Fitting an antibody to streptococcal Sigma-70 region 2

The site on Sigma-70 region 2 from Streptococcus posed a problem of mixed chemistry. Its helices and connecting loop set aromatic and aliphatic side chains among polar and positively charged ones, so a binder had to cover greasy surface without stranding hydrogen-bonding groups. Our binder was an antibody Fv. All complexes here were modeled, and all binding outcomes were predictions rather than measurements.

The target sequence was: MSANRDDYYKKEYERIVNRFIWNISIYGSMSDCYDACYQEAVDEIEKLYEKAYGSEDITSGLRNWALNTIKRYYLMNKKKVSEWVS

The starting antibody was: VH: QVQLQQSGPRLVRPSQTLSLTCAISGDSVSNTNVVWSWIRQSPSRGLEWLGRTRYRSGWHNDYAVSVKSRITVNPDTSRNQFTLQLNSVTPEDTALYYCARLPLRGKDSPEPFDYWGQGTLVTVSS VL: QSALTQPASVSGSPGQSITISCTGTSSDGAFLLVLSWYQQHPDKAPKVLLYEVSKRASGVSSRFSGSKSGNTASLTISGLQAEDQADYHCSSVAGVNGFVFGGGTKLTVL

The two are predicted to dock like this:
């Protein structure tokens, strides 16, 4: 087994998180995309976790970090959109 | 190869409207996978993002808070270009203006602001 | 709205390593995960150097590296060369309202 398997999953979790942060910020005034964008990121994270069979100990922390990070950014952006619209 | 060619006047009087055009070749202004932006640069404020336009089920624009009341960005699909209009200019709007392309991220993570226009130095003076 | 703070200038000699900092000053600084660095030579448009903190843009030398710790991102240039003399800008998203750039850092190679 390649010593790089853990590095692969680390990079994939980071890619999902970075894509979410980037794209939700770029959608700007298209606030109806925020919930869909968030759910897609959650689904991708969970699917990546399911693929990590045999590496759950290592990837569990990465999954938790990823879920917590996208949730924080989602809530921050949703609050700003609410203030913008009101 | 994507290229952004800018045009527009270099001298604008205070209280008038600054108007610049960015003509696109090698890509479409209606490309749903990119965002078209205006950025300006001055010695006192450095680089400053002004606004953007993008196409996705219609046109969507976003503007920096500092200029939101005065700015409009207009896409033109027939000429494959987008314009910046900044109303009621003052000498503080004197700057080097750039248009730039910003790709969205999908499976790939492309470089941000990957293509820039050549820049247009606009002076706002009596 | 958050701001990104950079030192106004940094200097170094050929062959040395230098580091340029970029510090967020608010909760919006949490967007440092997608922070980018741009190099700008005189009379030229900025050119992306690094993105997502540490990823090098196409054609960029491995002498350029990026990192972050806490609310500060860092650009490190090792083996400093004369052509590295330029302005350096950090940038990130500003939530739903677009982008923010740091004030820029002028690097002088002595």
């Amino acid at each position: 087994m390649s010593a790089n398997r853990d590095d692969y999953y680390k990079k994939e979790y980071e890619r999902i998180v970075n894509r979410f942060i980037w794209n939700i910020s770029i959608y700007g005034s298209m606030s109806d995309c925020y919930d869909a964008c968030y759910q897609e990121a959650v689904d991708e994270i969970e699917k990546l976790y399911e693929k990590a069979y045999g590496s759950e100990d290592i990837t569990s922390g990465l999954r938790n970090w990823a879920l917590n990070t996208i949730k924080r950014y989602y809530l921050m952006n949703k609050k700003k959109v609410s203030e913008w619209v009101s | 190869q994507v290229q952004l060619q800018q045009s527009g006047p270099r001298l604008v009087r205070p209280s008038q409207t600054l108007s610049l055009t960015c003509a696109i070749s090698g890509d479409s202004v209606s490309n749903t996978n990119v965002v078209w932006s205006w950025i300006r640069q001055s010695p006192s404020r450095g680089l400053e993002w002004l606004g953007r336009t993008r196409y996705r089920s219609g046109w969507h624009n976003d503007y920096a808070v500092s200029v939101k009341s005065r700015i409009t960005v207009n896409p033109d699909t027939s000429r494959n270009q987008f314009t910046l209009q900044l109303n009621s200019v003052t000498p503080e709007d004197t700057a080097l203006y750039y248009c730039a392309r910003l790709p969205l991220r999908g499976k790939d993570s492309p470089e941000p602001f990957d293509y820039w226009g050549q820049g247009t130095l606009v002076t706002v003076s009596s | 709205q958050s701001a990104l703070t950079q030192p106004a200038s940094v200097s170094g000699s050929p062959g040395q390593s230098i580091t340029i900092s970029c510090t967020g000053t608010s909760s919006d600084g949490a967007f440092l995960l997608v922070l980018s660095w741009y190099q700008q030579h005189p009379d030229k448009a900025p050119k992306v150097l690094l993105y997502e903190v540490s990823k090098r843009a196409s054609g960029v030398s491995s002498r350029f590296s990026g990192s972050k710790s806490g609310n500060t991102a860092s650009l490190t240039i090792s083996g400093l060369q004369a052509e590295d003399q330029a302005d350096y800008h950090c940038s990130s998203v500003a939530g739903v309202n677009g982008f923010v750039f740091g004030g820029g850092t002028k690097l002088t190679v002595l």

Numbering ran sequentially along each chain, not by an antibody scheme, and any residue named without a heavy-chain or light-chain label belonged to the target. At the start, loops from both antibody chains surrounded Trp22 and Ile26, while CDR-H2 reached across to Tyr27 and Met30. Each round made one change to the incumbent, the best design up to that point.

Round 1. In the variant taking light-chain glycine 95 to aspartate, predicted recognition of the target was about equal to the incumbent's. This CDR-L3 glycine had grazed Ser25 and Asn77, and the aspartate merely brushed Met76, finding no charged partner. Next door, light-chain Val96 lost its backbone hydrogen bond to Asn77 and its contact with Val81. The glycine stayed.

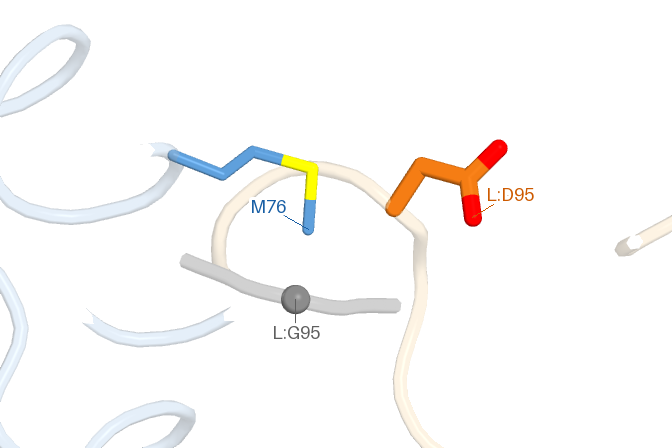
Light-chain glycine 95 to aspartate near target Met76, with the old binder laid onto the new pose, the old side chain in gray, the new in orange and target residues in blue. Throughout, dashed lines are the polar contacts of just the one model drawn; some don't hold up in repeat predictions, and the text doesn't count them.

Round 2. Heavy-chain arginine 105 to tyrosine: predicted binding improved over the incumbent. In CDR-H3, the arginine had rested against Arg19 and Trp22, its backbone hydrogen-bonded to Asn23. Tyrosine preserved all that and reached Asn18, while heavy-chain Pro110 settled against Trp22, although light-chain contacts with Tyr73 and Ile26 lapsed. A neutral ring probably suited this patch better than a positive charge beside Arg19. The change was carried forward.

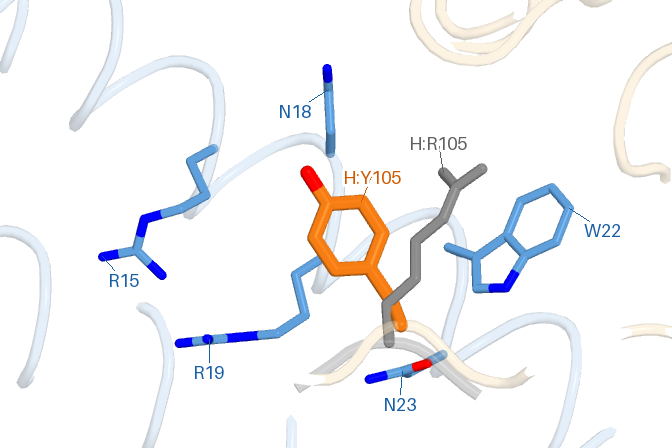
Heavy-chain arginine 105 to tyrosine, with target Arg15, Asn18, Arg19, Trp22 and Asn23.

Round 3. When we changed light-chain valine 96 to phenylalanine, we saw essentially steady binding in the model. From CDR-L3, the valine had touched Gly28, Tyr34, Lys80 and Val81, whereas the larger ring lay against Lys80 and Trp84. One packing arrangement apparently substituted for another, and the incumbent kept its valine.

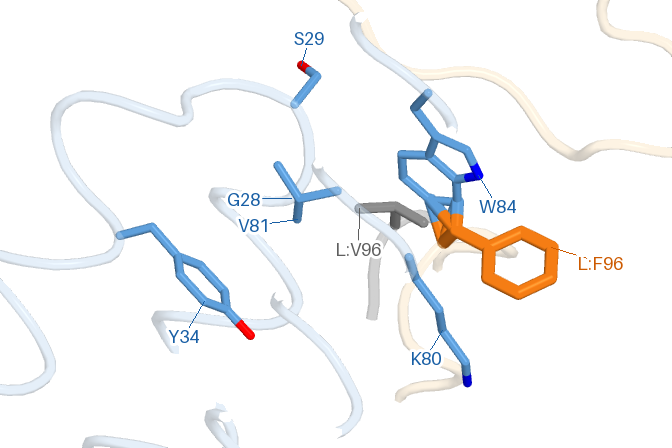
Light-chain valine 96 to phenylalanine, with target Gly28, Tyr34, Lys80, Val81 and Trp84.

Round 4. With light-chain alanine 30 changed to glutamate, computed recognition roughly matched the incumbent's. The CDR-L1 alanine had only skimmed Ile21, Thr69, Arg72 and Tyr73, and glutamate formed a salt bridge with Arg72. The attraction may have just repaid the cost of pulling water away from both charges. The change was set aside.

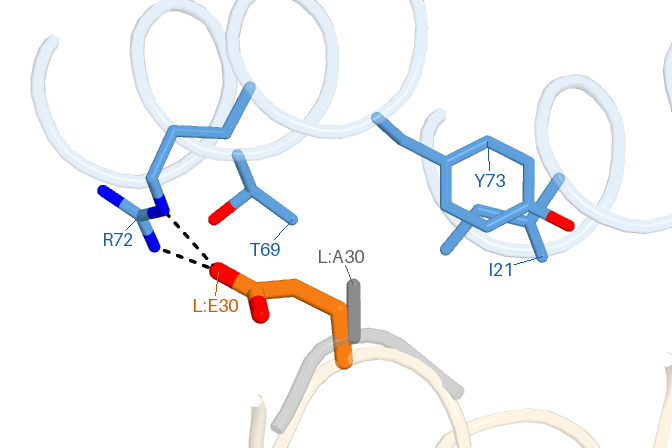
Light-chain alanine 30 to glutamate, with target Ile21, Thr69, Arg72 and Tyr73.

Round 5. Light-chain glycine 95 to alanine: modeled binding held about steady. Where glycine had made glancing contacts, alanine formed a backbone hydrogen bond to Asn77. Light-chain Asn97 took over packing against Gly28 from light-chain Val96 and bonded to that glycine's backbone, while light-chain Phe99 regained Ile26. These additions brought no evident advantage, and glycine remained.

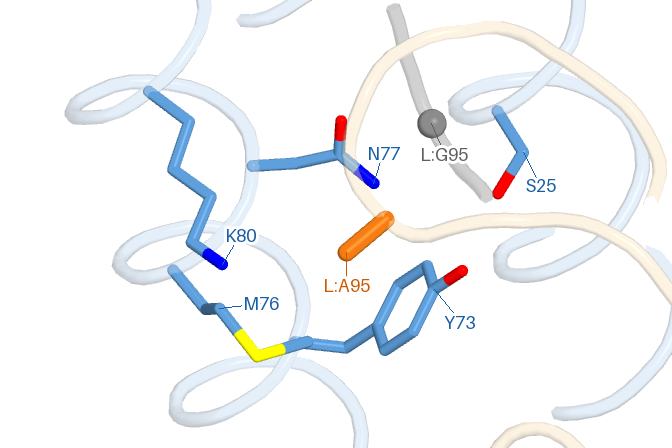
Light-chain glycine 95 to alanine, with target Ser25, Tyr73, Met76, Asn77 and Lys80.

Round 6. On changing light-chain leucine 33 to serine, we saw little movement in predicted binding. This CDR-L1 position gave up hydrophobic contact with Trp65 for a hydrogen bond to Asn18, and light-chain Phe99 again picked up Ile26. The gains seemed to balance the loss, so the incumbent stood.

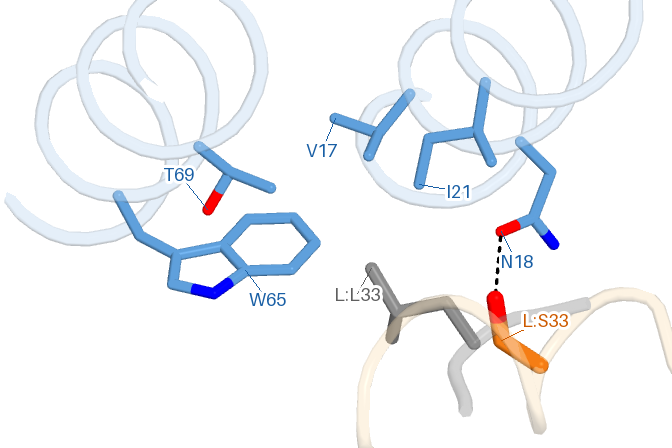
Light-chain leucine 33 to serine, with target Val17, Asn18, Ile21, Trp65 and Thr69.

Round 7. In the variant taking light-chain phenylalanine 99 to tryptophan, predicted recognition was poorer than the incumbent's. Either CDR-L3 ring lay against Trp22, but with tryptophan present, light-chain Val34 and Val93 both lost Trp22, and light-chain Val96 lost Val81. The bulkier indole probably crowded its neighbors off the target. Phenylalanine was retained.

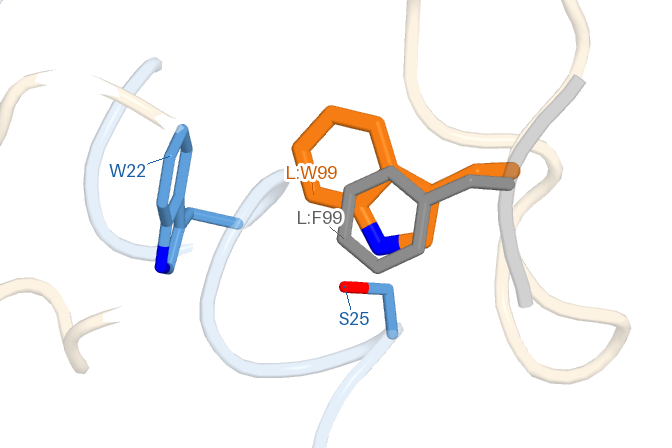
Light-chain phenylalanine 99 to tryptophan, with target Trp22 and Ser25.

Round 8. Light-chain phenylalanine 31 to threonine: computed binding improved over the incumbent. Both side chains leaned on Tyr73 from CDR-L1, so the contacts did not explain the gain. Perhaps a smaller, partly polar residue sat more comfortably in this loop. Threonine joined heavy-chain Tyr105 in the new incumbent.

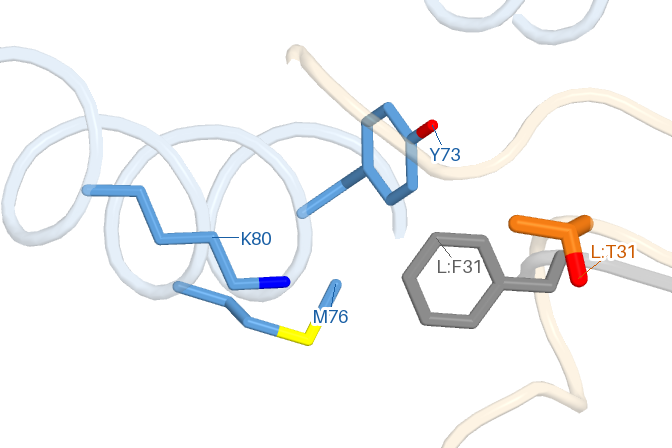
Light-chain phenylalanine 31 to threonine, with target Tyr73, Met76 and Lys80.

Round 9. When we changed heavy-chain arginine 54 to histidine, expected binding stayed much the same. The imidazole ring met Tyr27, just as the CDR-H2 arginine had. That suggested the position needed neither arginine's length nor its full positive charge, but histidine offered nothing extra and was not adopted.

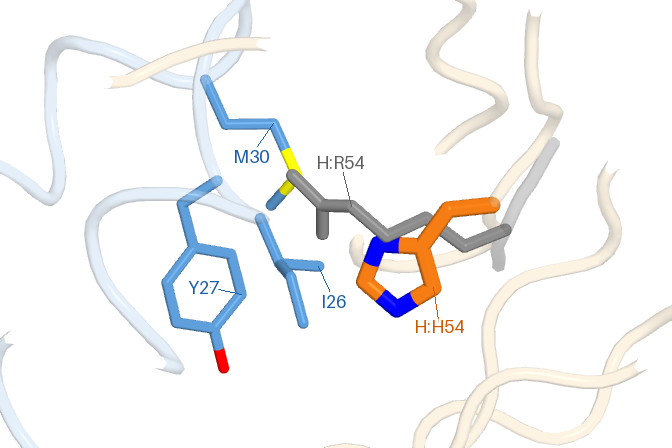
Heavy-chain arginine 54 to histidine, with target Ile26, Tyr27 and Met30.

Round 10. With heavy-chain arginine 52 changed to isoleucine, modeled recognition was about level with the incumbent's. Isoleucine maintained this CDR-H2 position's packing against Ile26 but could not reproduce arginine's hydrogen bonds to the Ser25 and Ile26 backbone. Heavy-chain Asp62 also lost its bond to Ser29, and light-chain Val96 let go of Asn77. Hydrophobic burial may have compensated, or those bonds may have contributed little. Arginine stayed.

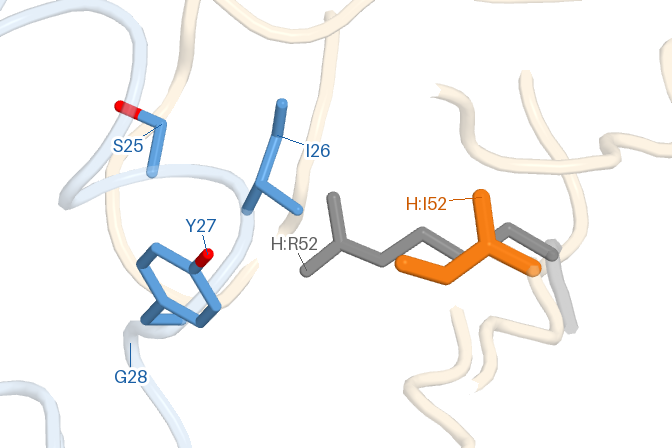
Heavy-chain arginine 52 to isoleucine, with target Ser25, Ile26, Tyr27 and Gly28.

Round 11. Heavy-chain arginine 54 to glutamine: predicted binding improved over the incumbent. In place of arginine's contact with Tyr27, glutamine hydrogen-bonded to the Ile26 backbone and nestled against Met30. Its amide plausibly had a reach and geometry that both arginine and histidine lacked. Heavy-chain Arg56 also gained Met30, and heavy-chain Tyr63 and Lys68 formed hydrogen bonds with Trp84, while light-chain Val96 lost Asn77 and Val81. The benefit may therefore have been spread across the interface. This variant became the incumbent.

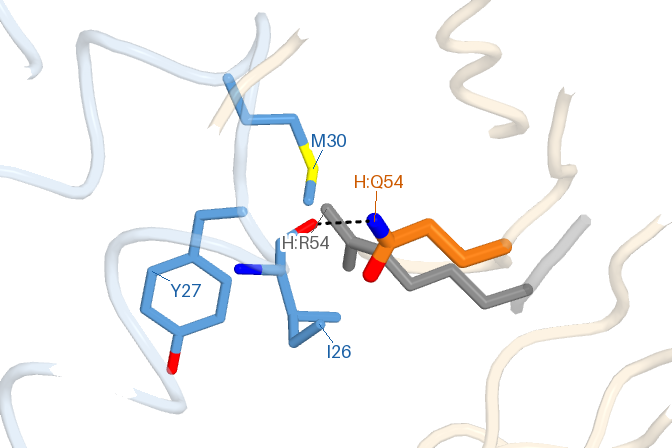
Heavy-chain arginine 54 to glutamine, with target Ile26, Tyr27 and Met30.

Round 12. When we changed heavy-chain tyrosine 105 to arginine, we saw far looser predicted binding. The restored arginine held on to Arg19, Trp22 and Asn23 but missed Asn18. The newly acquired hydrogen bonds from heavy-chain Gln54 to Ile26, and from heavy-chain Tyr63 and Lys68 to Trp84, also vanished. Tyrosine thus appeared to help seat distant parts of the heavy chain, and it was kept.

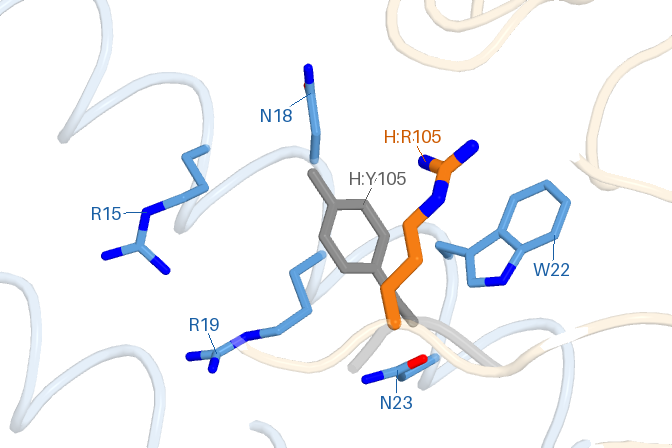
Heavy-chain tyrosine 105 to arginine, with target Arg15, Asn18, Arg19, Trp22 and Asn23.

Round 13. In the variant taking heavy-chain arginine 56 to glycine, computed recognition was poorer than the incumbent's. This CDR-H2 arginine had hydrogen-bonded to Tyr27 and stretched along Tyr27 and Met30; glycine made no lasting contact. Heavy-chain Gln54 lost both its partners, and heavy-chain Arg52 its bond to Ser25. New contacts elsewhere with Arg19, Tyr73 and Met76 apparently could not cover the loss, and the change was dropped.

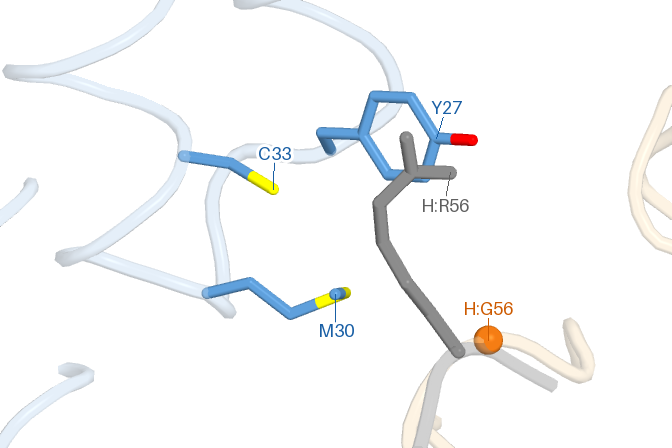
Heavy-chain arginine 56 to glycine, with target Tyr27, Met30 and Cys33.

Round 14. Heavy-chain proline 112 to methionine: predicted binding deteriorated sharply against the incumbent. Proline had sat against Trp22, but the methionine variant could not be placed reliably on the target, leaving its contacts unknown. Proline's rigid ring may have held CDR-H3 in a shape that a long, flexible side chain could not support. Proline remained.

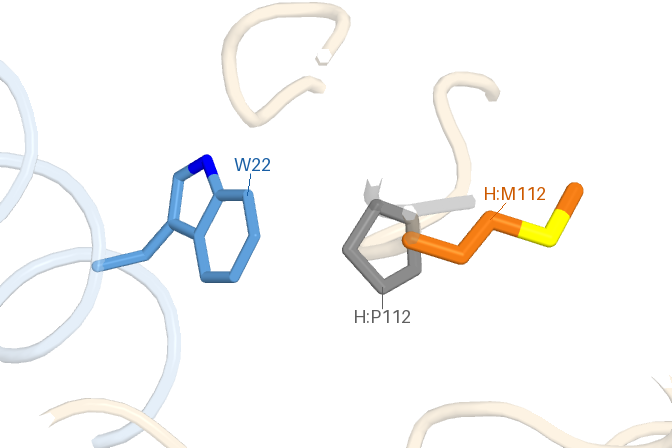
Heavy-chain proline 112 to methionine, with target Trp22.

Round 15. On changing heavy-chain arginine 56 to asparagine, we saw looser binding in the model. Asparagine scarcely reached Tyr27 and Met30, and heavy-chain Arg52 and Gln54 suffered the same losses as with glycine, despite light-chain gains at Asn18 and Asn77. Together, the two replacements suggested that arginine's long side chain both covered this patch and steadied its neighbors. The incumbent stood.

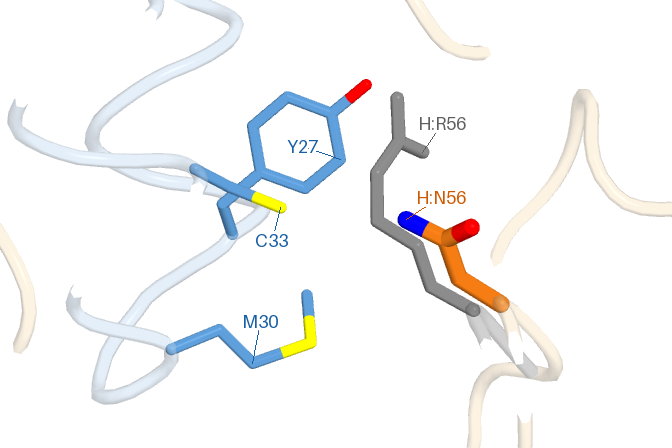
Heavy-chain arginine 56 to asparagine, with target Tyr27, Met30 and Cys33.

The best design overall was the incumbent from round 11, predicted to bind far better than the start. It combined heavy-chain arginine 105 to tyrosine, light-chain phenylalanine 31 to threonine, and heavy-chain arginine 54 to glutamine.

Its sequence was: VH: QVQLQQSGPRLVRPSQTLSLTCAISGDSVSNTNVVWSWIRQSPSRGLEWLGRTQYRSGWHNDYAVSVKSRITVNPDTSRNQFTLQLNSVTPEDTALYYCARLPLYGKDSPEPFDYWGQGTLVTVSS VL: QSALTQPASVSGSPGQSITISCTGTSSDGATLLVLSWYQQHPDKAPKVLLYEVSKRASGVSSRFSGSKSGNTASLTISGLQAEDQADYHCSSVAGVNGFVFGGGTKLTVL

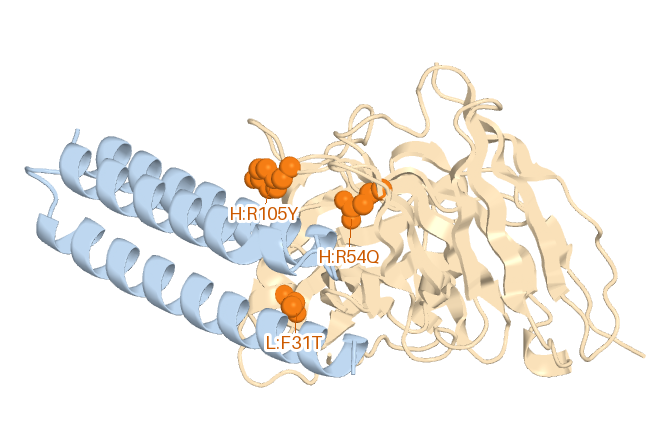
The whole final complex, with the target in pale blue, the binder in pale orange and side chains that differ from the start as orange spheres.

So what did this target want? The predictions favored a close-fitting hydrophobic enclosure for Trp22 and Ile26, built from heavy-chain Leu102, Leu104, Pro110 and Pro112 with light-chain Val34, Val93 and Phe99. Beside it, they favored a neutral aromatic, tyrosine, at heavy-chain 105, lying across Asn18, Arg19 and Trp22. Along the stretch from Ile26 to Met30, they preferred a glutamine amide at heavy-chain 54 to bond with the target backbone, and a long arginine at heavy-chain 56 to engage Tyr27. Against Tyr73, they preferred a small threonine at light-chain 31.

The predictions argued against arginine at heavy-chain 105, short side chains at heavy-chain 56, extra bulk at light-chain 99, and methionine in place of proline at heavy-chain 112. They were largely indifferent to the changes tried at heavy-chain 52 and light-chain 30, 33, 95 and 96, even where a new salt bridge or hydrogen bond appeared.